# Antibody Fv designs against a bacterial 4Fe-4S ferredoxin-type domain-containing protein

The binder covered a surface of loops, short strands and a little helix on a bacterial 4Fe-4S ferredoxin-type domain-containing protein. Part of that surface was a hydrophobic patch, and part was a charged stretch with an arginine between two aspartates. All structures and binding effects described here were predicted by computer, not measured.

Target sequence: MTDQNPKPDVSEEKPEKAEVKNEPKAKYQYDGKTPPLNIFLHWCKACNICIAFCPHKVLEPDRDGKPILVHPEKCTQCAMCWLHCPDFAITSNYK

Starting Fv: VH: QVQLVQSGAEVKKPGASVKVSCKGSGYTLTYRFTHWVRQAPGQRLEWIGEIFAGYGKTKYNQKFKGRVTLTVDISASTAYMELSSLRSEDTAVYYCARDLERHTPAIWGQGTLVTVSS VL: DVVMTQSPLSLPVTPGEPASISCRSSQSFLNSFGSNRFNWYLQKPGQSPQLLIYGVSNRASGVPDRFSGSGSGTDFTLKISRVEAEDVGVYYCMQSDRNSTTFGQGTKVEIK

The predicted pose of the binder on its target:
Amino acid sequence: MTDQNPKPDVSEEKPEKAEVKNEPKAKYQYDGKTPPLNIFLHWCKACNICIAFCPHKVLEPDRDGKPILVHPEKCTQCAMCWLHCPDFAITSNYK
Amino acid sequence: QVQLVQSGAEVKKPGASVKVSCKGSGYTLTYRFTHWVRQAPGQRLEWIGEIFAGYGKTKYNQKFKGRVTLTVDISASTAYMELSSLRSEDTAVYYCARDLERHTPAIWGQGTLVTVSS
Amino acid sequence: DVVMTQSPLSLPVTPGEPASISCRSSQSFLNSFGSNRFNWYLQKPGQSPQLLIYGVSNRASGVPDRFSGSGSGTDFTLKISRVEAEDVGVYYCMQSDRNSTTFGQGTKVEIK
Repeated sequence: MTDQNPKPDVSEEKPEKAEVKNEPKAKYQYDGKTPPLNIFLHWCKACNICIAFCPHKVLEPDRDGKPILVHPEKCTQCAMCWLHCPDFAITSNYK
Repeated sequence: QVQLVQSGAEVKKPGASVKVSCKGSGYTLTYRFTHWVRQAPGQRLEWIGEIFAGYGKTKYNQKFKGRVTLTVDISASTAYMELSSLRSEDTAVYYCARDLERHTPAIWGQGTLVTVSS
Repeated sequence: DVVMTQSPLSLPVTPGEPASISCRSSQSFLNSFGSNRFNWYLQKPGQSPQLLIYGVSNRASGVPDRFSGSGSGTDFTLKISRVEAEDVGVYYCMQSDRNSTTFGQGTKVEIK
């Protein structure tokens, strides 16, 4: 869904209390500081699913076979890793 | 480019400790391993250990386990290696290196000479 | 424990000629990472080590194409198609397994 912002001729300049229920999710863009994913290594059983499923090779196995973020800048927040983690060890840092 | 700048040379007595710093630029330390490697005079390179600051995960060469501690100060973009109970055979040049991928030390600091003598 | 054995330990070369350095590990590390974690480094006199080859055969950024790596299992080779004077120094192979990282003894390359 690609919606354009309304033009600035909105007749009323309402404060933030206007009826904005859900703004479209902004395209994720890595800020160089916040990791795109949280990985709870203690929960992880090293199944390799998240590494294999990442379409942009954001993750690589460490020495124990557990995922590490080696290319955070390539993450698109596609959810493949956290939705398929059987250990619930991966969450998004992007709302 | 990415650079790693290490602290200066140190002279220590047996039984003391040394803490070598390794300062990187930007995000060089947070999403990569920082490796520590030493080289005694005329000897091969010897891996000491590694740290991944983003998860606080460390791995040490068992030869040094119990004497070495690796840490990272993310806000200062600085990794540290502390080696305790120094002996004369710990005299070496100590290097930090950032991995490229797959635990591959790629960008090396200039080295820090640690001399242990009575 | 893994042992990395380089051959030769000393390699005098004539500029313009090819050179070859072998490295043998006592164990394969492929299963530890799902791929070979095998690298070559050059330490020029008075300098820090520099990465030449990673993942068996991939040249690092800025490394001339006269350097090539090959090998599999426990046997690996670094080749220099035409040695130049700037190539002198000590060459190290390196392999990582699940628990450790090990370097070879080094091969000193010098102009004869």

Binder residues are marked VH or VL and numbered sequentially along each chain, not by an antibody scheme. Each mutant was made from the current lead, the best design up to that point, and compared with it.

## VL p.Phe33Asp

VL Phe33, in CDR-L1, only grazed target Pro61. Scoring the replacement suggested unchanged predicted binding, and the starting design remained the current lead. The aspartate packed against target Pro61, while VL Arg98 stopped packing on target Asp64. The ring apparently contributed little in this setting.

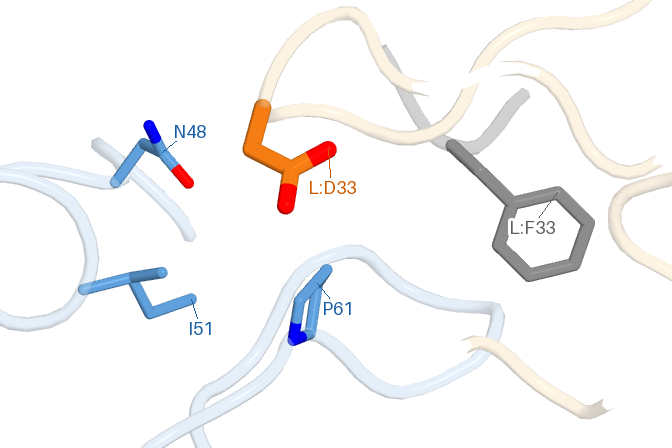
VL p.Phe33Asp near target Asn48, Ile51 and Pro61, with the old binder laid onto the new pose, the old side chain gray, the new one orange and target residues blue. The close-ups each come from a single predicted structure, whose polar contacts are dashed; only those that persist from model to model count as bonds in the text.

## VH p.Arg102Lys

VH Arg102, in CDR-H3, hydrogen-bonded to target Glu60 through its own backbone. The binder with lysine was predicted to be a comparable hit and was not kept. The bond persisted, as might be expected of a contact that did not use the side chain.

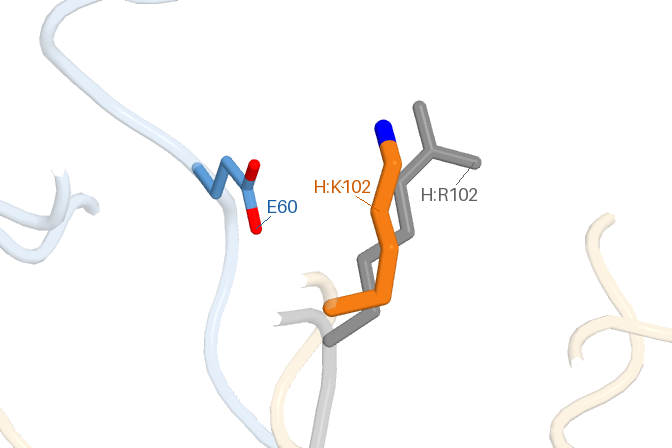
VH p.Arg102Lys beside target Glu60.

## VH p.Phe33Tyr + VH p.Gly54Leu

VH Phe33 (CDR-H1) rested on target Ile68, and VH Gly54 (CDR-H2) had no stable contact. This form of the binder was modelled as gripping the target far more tightly and became the current lead.

VH Tyr33 stayed on target Ile68, and VH Leu54 reached target Leu69. VH Tyr31 gained a hydrogen bond to target Tyr30 and, along with VH Phe52, packed on target Val70, although VL Arg98 lost its salt bridge to target Asp64. Fuller burial of the hydrophobic patch probably explained the gain, but neither replacement was tested alone.

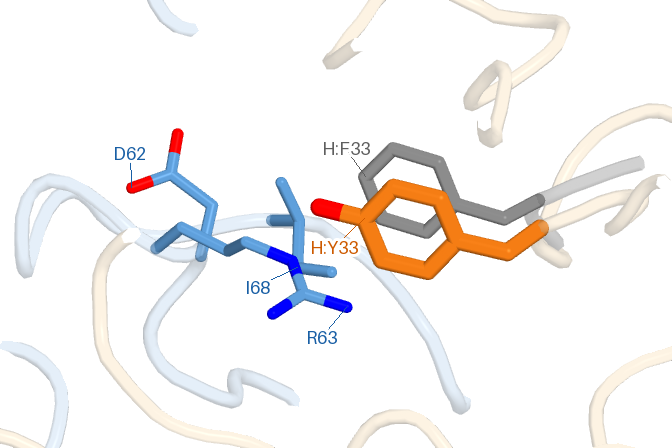
VH p.Phe33Tyr with target Asp62, Arg63 and Ile68.

## VH p.Tyr55Met + VH p.Lys57Tyr

In CDR-H2, VH Tyr55 lay against target Ile39, Leu41 and Ile68, while VH Lys57 formed salt bridges with target Asp62 and Asp64. The mutant's computed affinity came out far behind the current lead's, and it was dropped.

VH Met55 touched target Ile39 and Leu69, and VH Tyr57 took over target Leu41 and Ile68. Both of the lysine's salt bridges vanished, and VH Tyr31 lost much of its packing. New bridges from VH Lys59 and VL Arg98 to target Asp64 seemingly could not compensate.

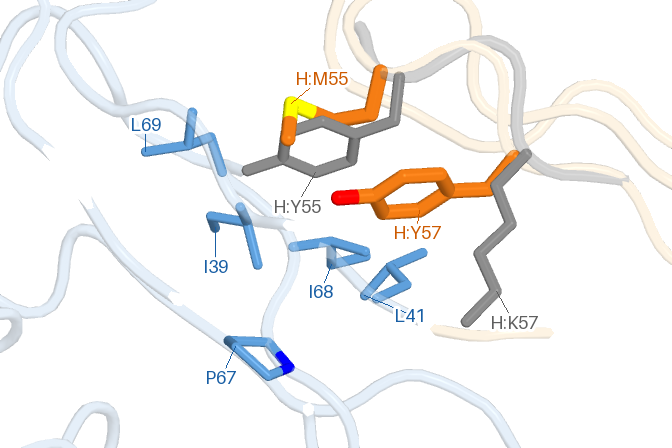
VH p.Tyr55Met + VH p.Lys57Tyr near target Ile39, Leu41, Ile68 and Leu69, with the old binder laid onto the new pose.

## VH p.Leu29Ile + VH p.Thr30Arg + VH p.Phe52Tyr

VH Leu29 and Thr30 (CDR-H1) made no lasting contact, whereas VH Phe52 (CDR-H2) sat on target Ile68 and Val70. Scoring suggested poorer predicted binding, so the current lead stood.

VH Ile29 stayed off the target, VH Arg30 packed on target Lys33 and bonded to its backbone, and VH Tyr52 bonded to the backbone of target Leu69. Meanwhile VH Tyr31, Arg32 and Tyr52 lost contacts with target Val70, and VH Leu54 left target Leu69. This mutant alone could not show which replacement was costly.

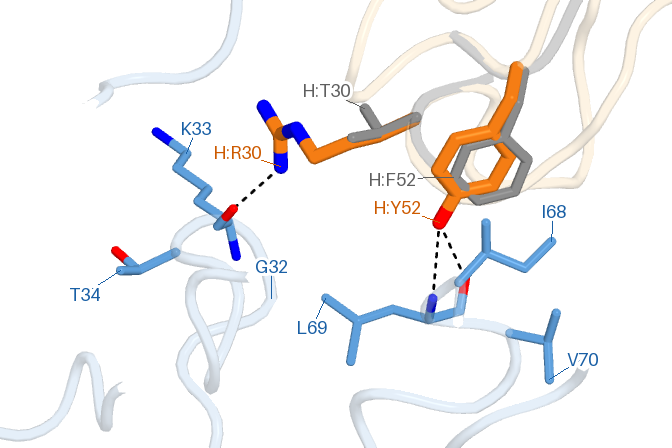
VH p.Phe52Tyr + VH p.Thr30Arg with target Lys33, Ile68, Leu69 and Val70.

## VH p.His103Glu + VL p.Ser32Thr

VH His103 (CDR-H3) leaned on target Arg63, and VL Ser32 (CDR-L1) had no regular partner. The binder with both replacements was a much weaker predicted hit and was discarded.

VH Glu103 formed a salt bridge and a backbone hydrogen bond with target Arg63, while VL Thr32 made no contact. VH Glu50 lost its packing on that arginine, and VH Tyr31 its packing on target Tyr30 and Val70. The new carboxylate also pressed against target Asp62, so repulsion may have outweighed the bridge, though its effect was not isolated.

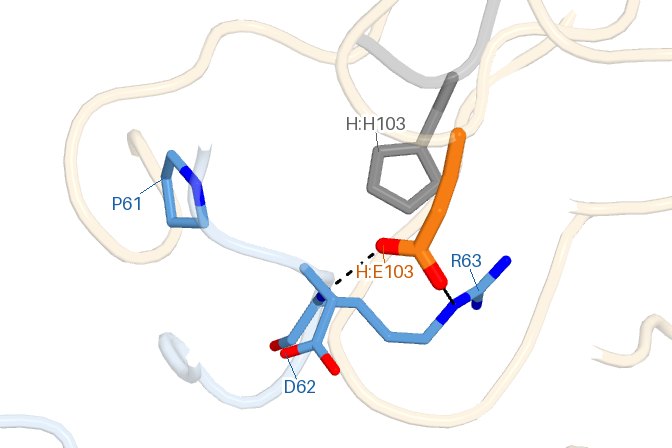
VH p.His103Glu with target Pro61, Asp62 and Arg63.

## VH p.Thr30Arg

VH Thr30, which had no stable contact, was now replaced alone. This form was predicted to grip the target less tightly and was not kept. The arginine added a hydrogen bond to the backbone of target Lys33 and nothing was lost, so the contacts did not explain the decline.

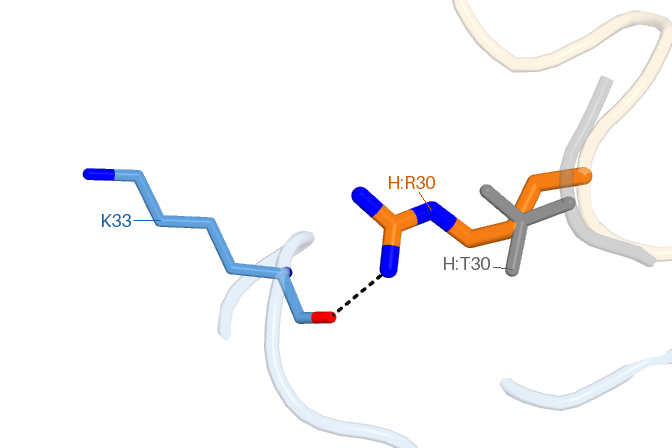
VH p.Thr30Arg beside target Lys33.

## VH p.Phe52Tyr

VH Phe52 covered target Ile68 and Val70. The computed affinity of the tyrosine variant came out ahead, making it the current lead.

The ring stayed on target Ile68, and the residue gained a hydrogen bond to the backbone of target Leu69. Some packing was lost on target Tyr30, Leu69 and Val70, and VH Asp99 drew near the like-charged target Glu60. A hydroxyl satisfying a polar group on the strand plausibly outweighed these costs.

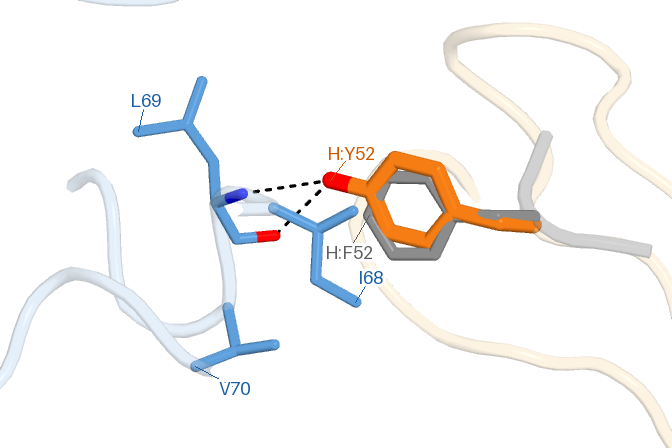
VH p.Phe52Tyr with target Ile68, Leu69 and Val70.

## VH p.Thr30Arg + VH p.His103Arg

VH Thr30 remained unengaged, while VH His103 now packed on target Asp62 and Arg63 and hydrogen-bonded to the latter. Scoring suggested no real change in predicted binding, and the current lead was retained.

VH Arg30 again packed on target Lys33 and bonded to its backbone. VH Arg103 lay against target Arg63, like charges together, without the histidine's bond. New hydrogen bonds from VH Tyr31 to target Lys33 and VH Glu101 to target His71 may have balanced any cost.

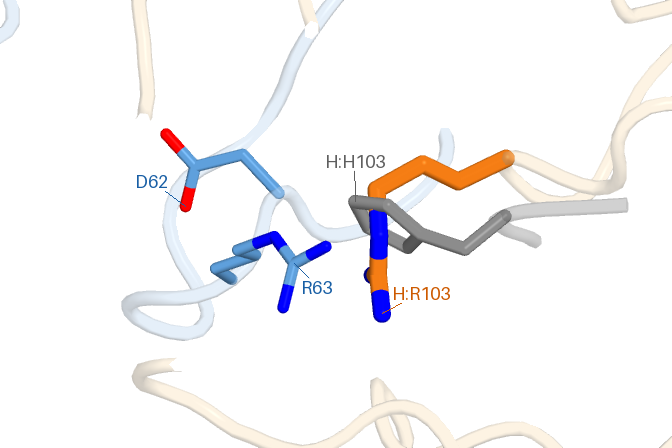
VH p.His103Arg with target Asp62 and Arg63.

## VH p.His103Arg

Here only VH His103, touching target Asp62 and Arg63, was replaced. The binder was a comparable hit by prediction and was not adopted. The arginine packed on target Arg63, which gained a hydrogen bond from VL Ser96, while VH Tyr55 left target Ile68. Arginines can stack despite their charge, and the flanking target aspartates may have softened the repulsion.

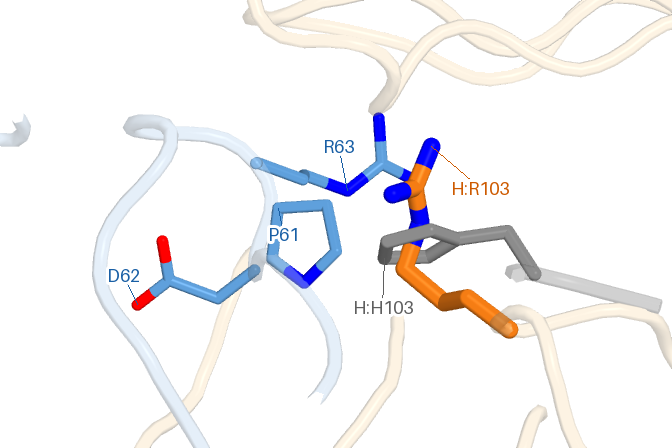
VH p.His103Arg with target Pro61, Asp62 and Arg63.

## VH p.Thr30Arg + VL p.Phe29Tyr + VL p.Phe33Gly

Neither VH Thr30 nor VL Phe29 (CDR-L1) held a contact, but in this lead VL Phe33 rested on target Arg63. The triple form was modelled as gripping less tightly and was set aside.

VH Arg30 merely brushed target Lys33, VL Tyr29 and Gly33 had no partners, and VH Tyr55 came off target Ile68. Removing the ring from target Arg63 was one possible cause.

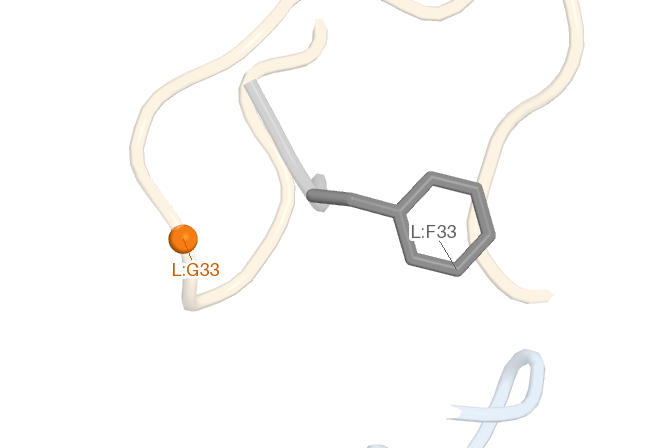
VL p.Phe33Gly, with the old binder laid onto the new pose and no target residue close enough to draw.

## VL p.Phe33Gly

This mutant removed only the VL Phe33 ring that lay on target Arg63. Its predicted affinity came out behind, leaving the current lead in place. Glycine made no contact, and moving VH Asp99 away from target Glu60 did not make up for it. The ring probably helped in this lead by covering the arginine.

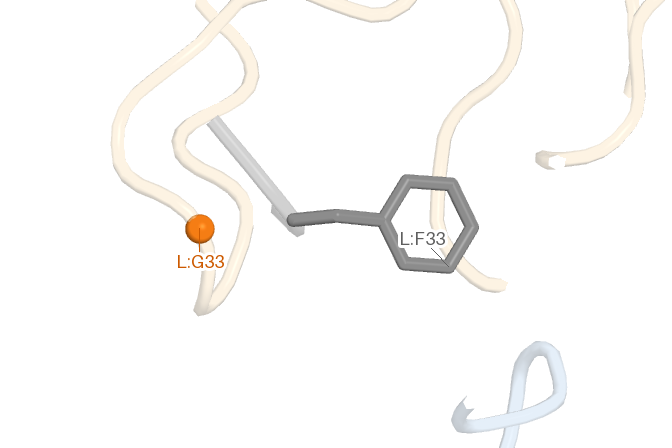
VL p.Phe33Gly, with the old binder overlaid on the new pose and no target residue within drawing range.

## VH p.His103Arg + VL p.Phe33Gly + VL p.Asn99Asp

All three positions bordered target Arg63: VH His103 packed on it and bonded to it, VL Phe33 lay against it, and VL Asn99 (CDR-L3) skimmed it. Scoring suggested unchanged predicted binding, and nothing was carried forward.

VH Arg103 packed on target Arg63, VL Gly33 had no contact, and VL Asp99 stayed marginal. One or both of the other replacements apparently offset the missing ring, though the contacts did not show how.

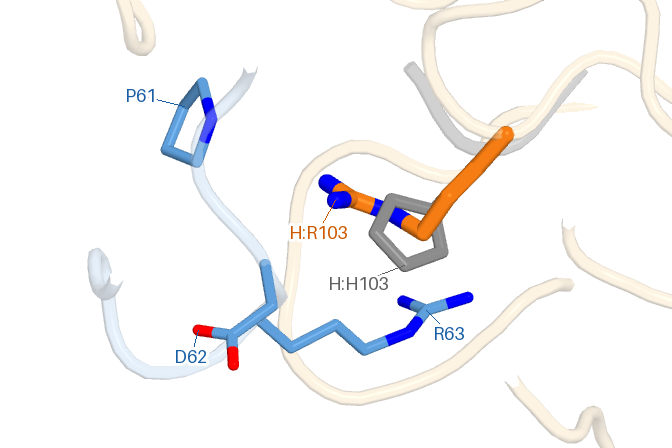
VH p.His103Arg near target Pro61, Asp62 and Arg63.

## VH p.Tyr52Phe + VL p.Phe33Asp + VL p.Arg37Tyr

VH Tyr52 touched target Ile68 and bonded to the Leu69 backbone, VL Phe33 covered target Arg63, and VL Arg37 (CDR-L1) grazed target Pro61. This binder was a weaker predicted hit and was dropped.

VH Phe52 regained target Val70 but gave up the hydrogen bond, VL Asp33 made no contact, and VL Tyr37 remained peripheral. VH Arg102 also lost its bond to target Glu60. The result fitted a useful role for the hydroxyl at VH position 52 without isolating it.

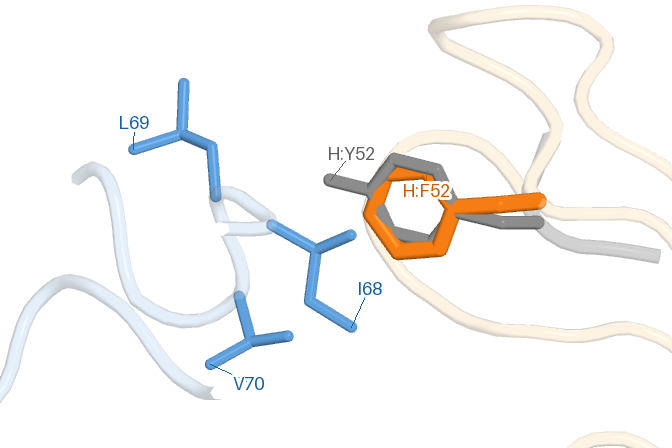
VH p.Tyr52Phe with target Ile68, Leu69 and Val70.

## VH p.Thr28Asp + VH p.Thr30Arg + VH p.Ala106Gly

VH Thr28 and Thr30 (CDR-H1) and VH Ala106 (CDR-H3) all lacked stable target contacts. The variant's computed affinity came out ahead, and it became the current lead.

VH Arg30 bonded to the backbones of both target Gly32 and Lys33, VH Asp28 brushed target Tyr30 and Gly32, and VH Gly106 stayed clear. VH Tyr31 regained target Val70, and VH Arg102 packed on target Pro61. Because the arginine alone had been unfavorable in an earlier lead, context probably mattered. The aspartate may have oriented it or offset its charge, or the glycine may have let CDR-H3 settle.

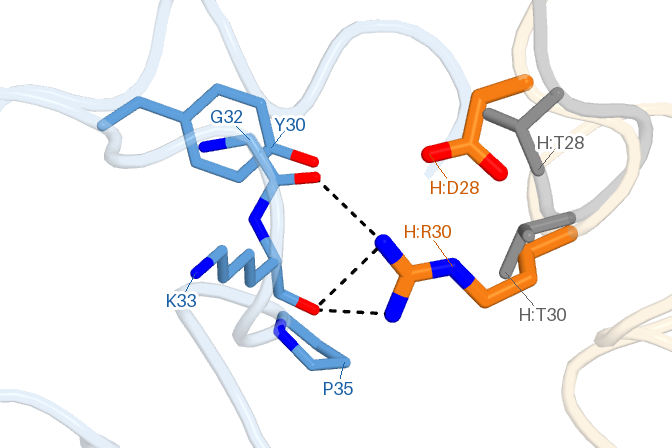
VH p.Thr30Arg + VH p.Thr28Asp with target Tyr30, Gly32, Lys33 and Pro35.

## VL p.Asp97Thr + VL p.Arg98Ser

In CDR-L3, the backbone of VL Asp97 bonded to target Arg63, while VL Arg98 only skirted target Arg63 and Asp64. This form was expected to grip about as tightly and was not kept. VL Thr97 preserved the backbone bond and VL Ser98 still brushed target Arg63, suggesting that neither original side chain was essential.

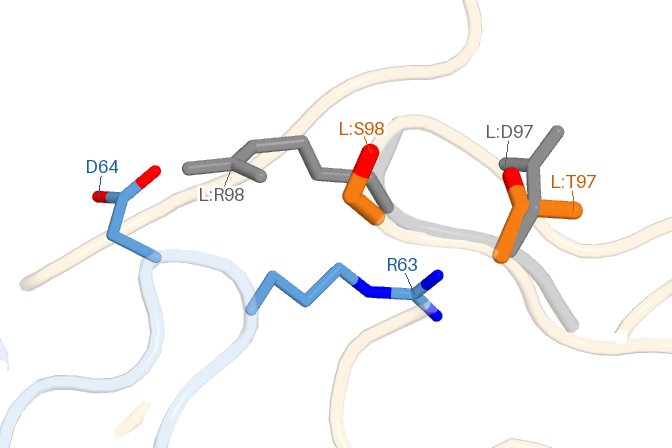
VL p.Asp97Thr + VL p.Arg98Ser with target Arg63 and Asp64.

## VH p.Lys59Trp + VH p.His103Tyr + VL p.Asp97Gln

VH Lys59 (CDR-H2) and His103 packed on target Arg63, the histidine also bonding to its backbone and touching target Asp62. VL Asp97 held the same arginine through a backbone bond. The mutant's modelled affinity came out behind, and the current lead stood.

VH Trp59 and Tyr103 both packed on target Asp62 and Arg63, the tyrosine bonding to both backbones, and VL Gln97 kept its bond. However, VH Arg102 lost its bond to target Glu60. The larger rings may have crowded the site and shifted CDR-H3.

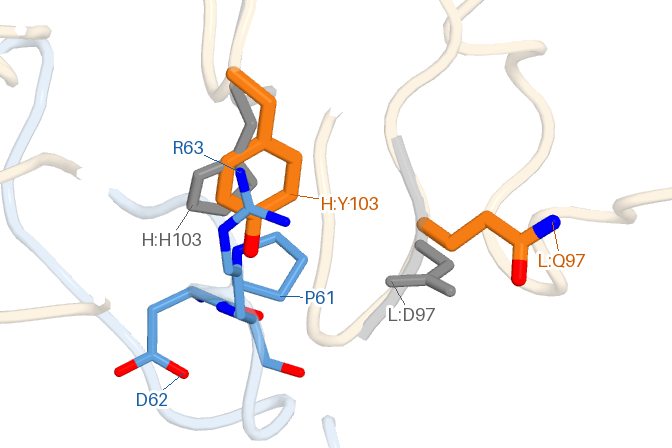
VH p.His103Tyr + VL p.Asp97Gln with target Pro61, Asp62 and Arg63.

## VL p.Phe33Gly

In the current lead, VL Phe33 no longer made a stable target contact. Scoring the replacement suggested unchanged predicted binding, and phenylalanine was retained. Glycine made no contact either, which supported the idea that the ring mattered only when it lay on target Arg63.

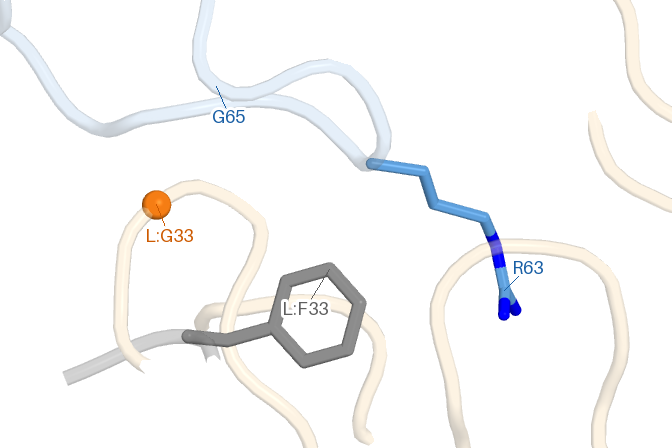
VL p.Phe33Gly with target Arg63 and Gly65.

## The resulting design

The best design overall carried VH p.Thr28Asp + p.Thr30Arg + p.Phe33Tyr + p.Phe52Tyr + p.Gly54Leu + p.Ala106Gly, with VL unchanged. It was predicted to bind far better than the starting Fv, and its interface was modelled with confidence.

Final Fv: VH: QVQLVQSGAEVKKPGASVKVSCKGSGYDLRYRYTHWVRQAPGQRLEWIGEIYALYGKTKYNQKFKGRVTLTVDISASTAYMELSSLRSEDTAVYYCARDLERHTPGIWGQGTLVTVSS VL: DVVMTQSPLSLPVTPGEPASISCRSSQSFLNSFGSNRFNWYLQKPGQSPQLLIYGVSNRASGVPDRFSGSGSGTDFTLKISRVEAEDVGVYYCMQSDRNSTTFGQGTKVEIK

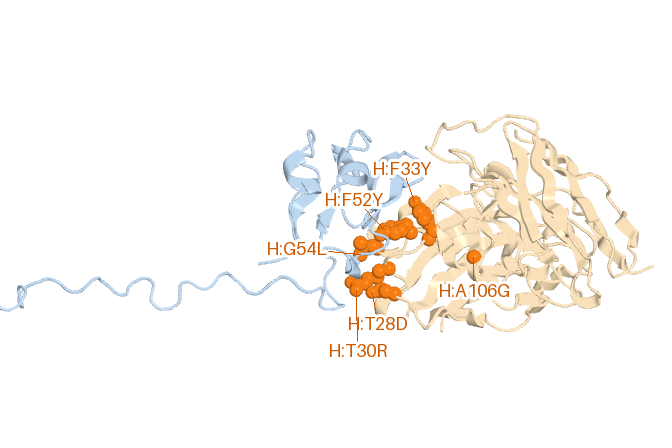
The whole final complex, with the target pale blue, the binder pale orange and side chains that differ from the start shown as orange spheres.

## What the predictions favored

On the hydrophobic patch, the predictions favored aromatic and aliphatic side chains. VH Tyr31 covered target Pro35, Leu69, Val70 and Pro72. VH Tyr33, Tyr52 and Tyr55 surrounded target Ile68, and VH Leu54 ended on target Pro35. Tyrosine at VH position 52, which also bonded to the target backbone, was the only gain traced to a single replacement. At the edge, VH Arg30 featured in an improvement only alongside VH Asp28 and Gly106.

On the charged stretch, the favored designs enclosed target Arg63 with a salt bridge from VH Glu50, packing from VH Trp47, Lys59 and His103, and hydrogen bonds from VL Thr101 and the backbones of VL Asp97 and Ser100. The positive VH Lys57 paired with target Asp62 and Asp64. VH position 102 and VL position 97, which bonded through their backbones, tolerated lysine and threonine respectively, and VH position 103 accepted arginine.

The predictions argued against replacing VH Tyr55 and Lys57 together, against the combinations that put an acid at VH position 103 or larger rings at VH positions 59 and 103, and against simply removing a ring that covered target Arg63. An added hydrogen bond or salt bridge did not by itself ensure better predicted binding.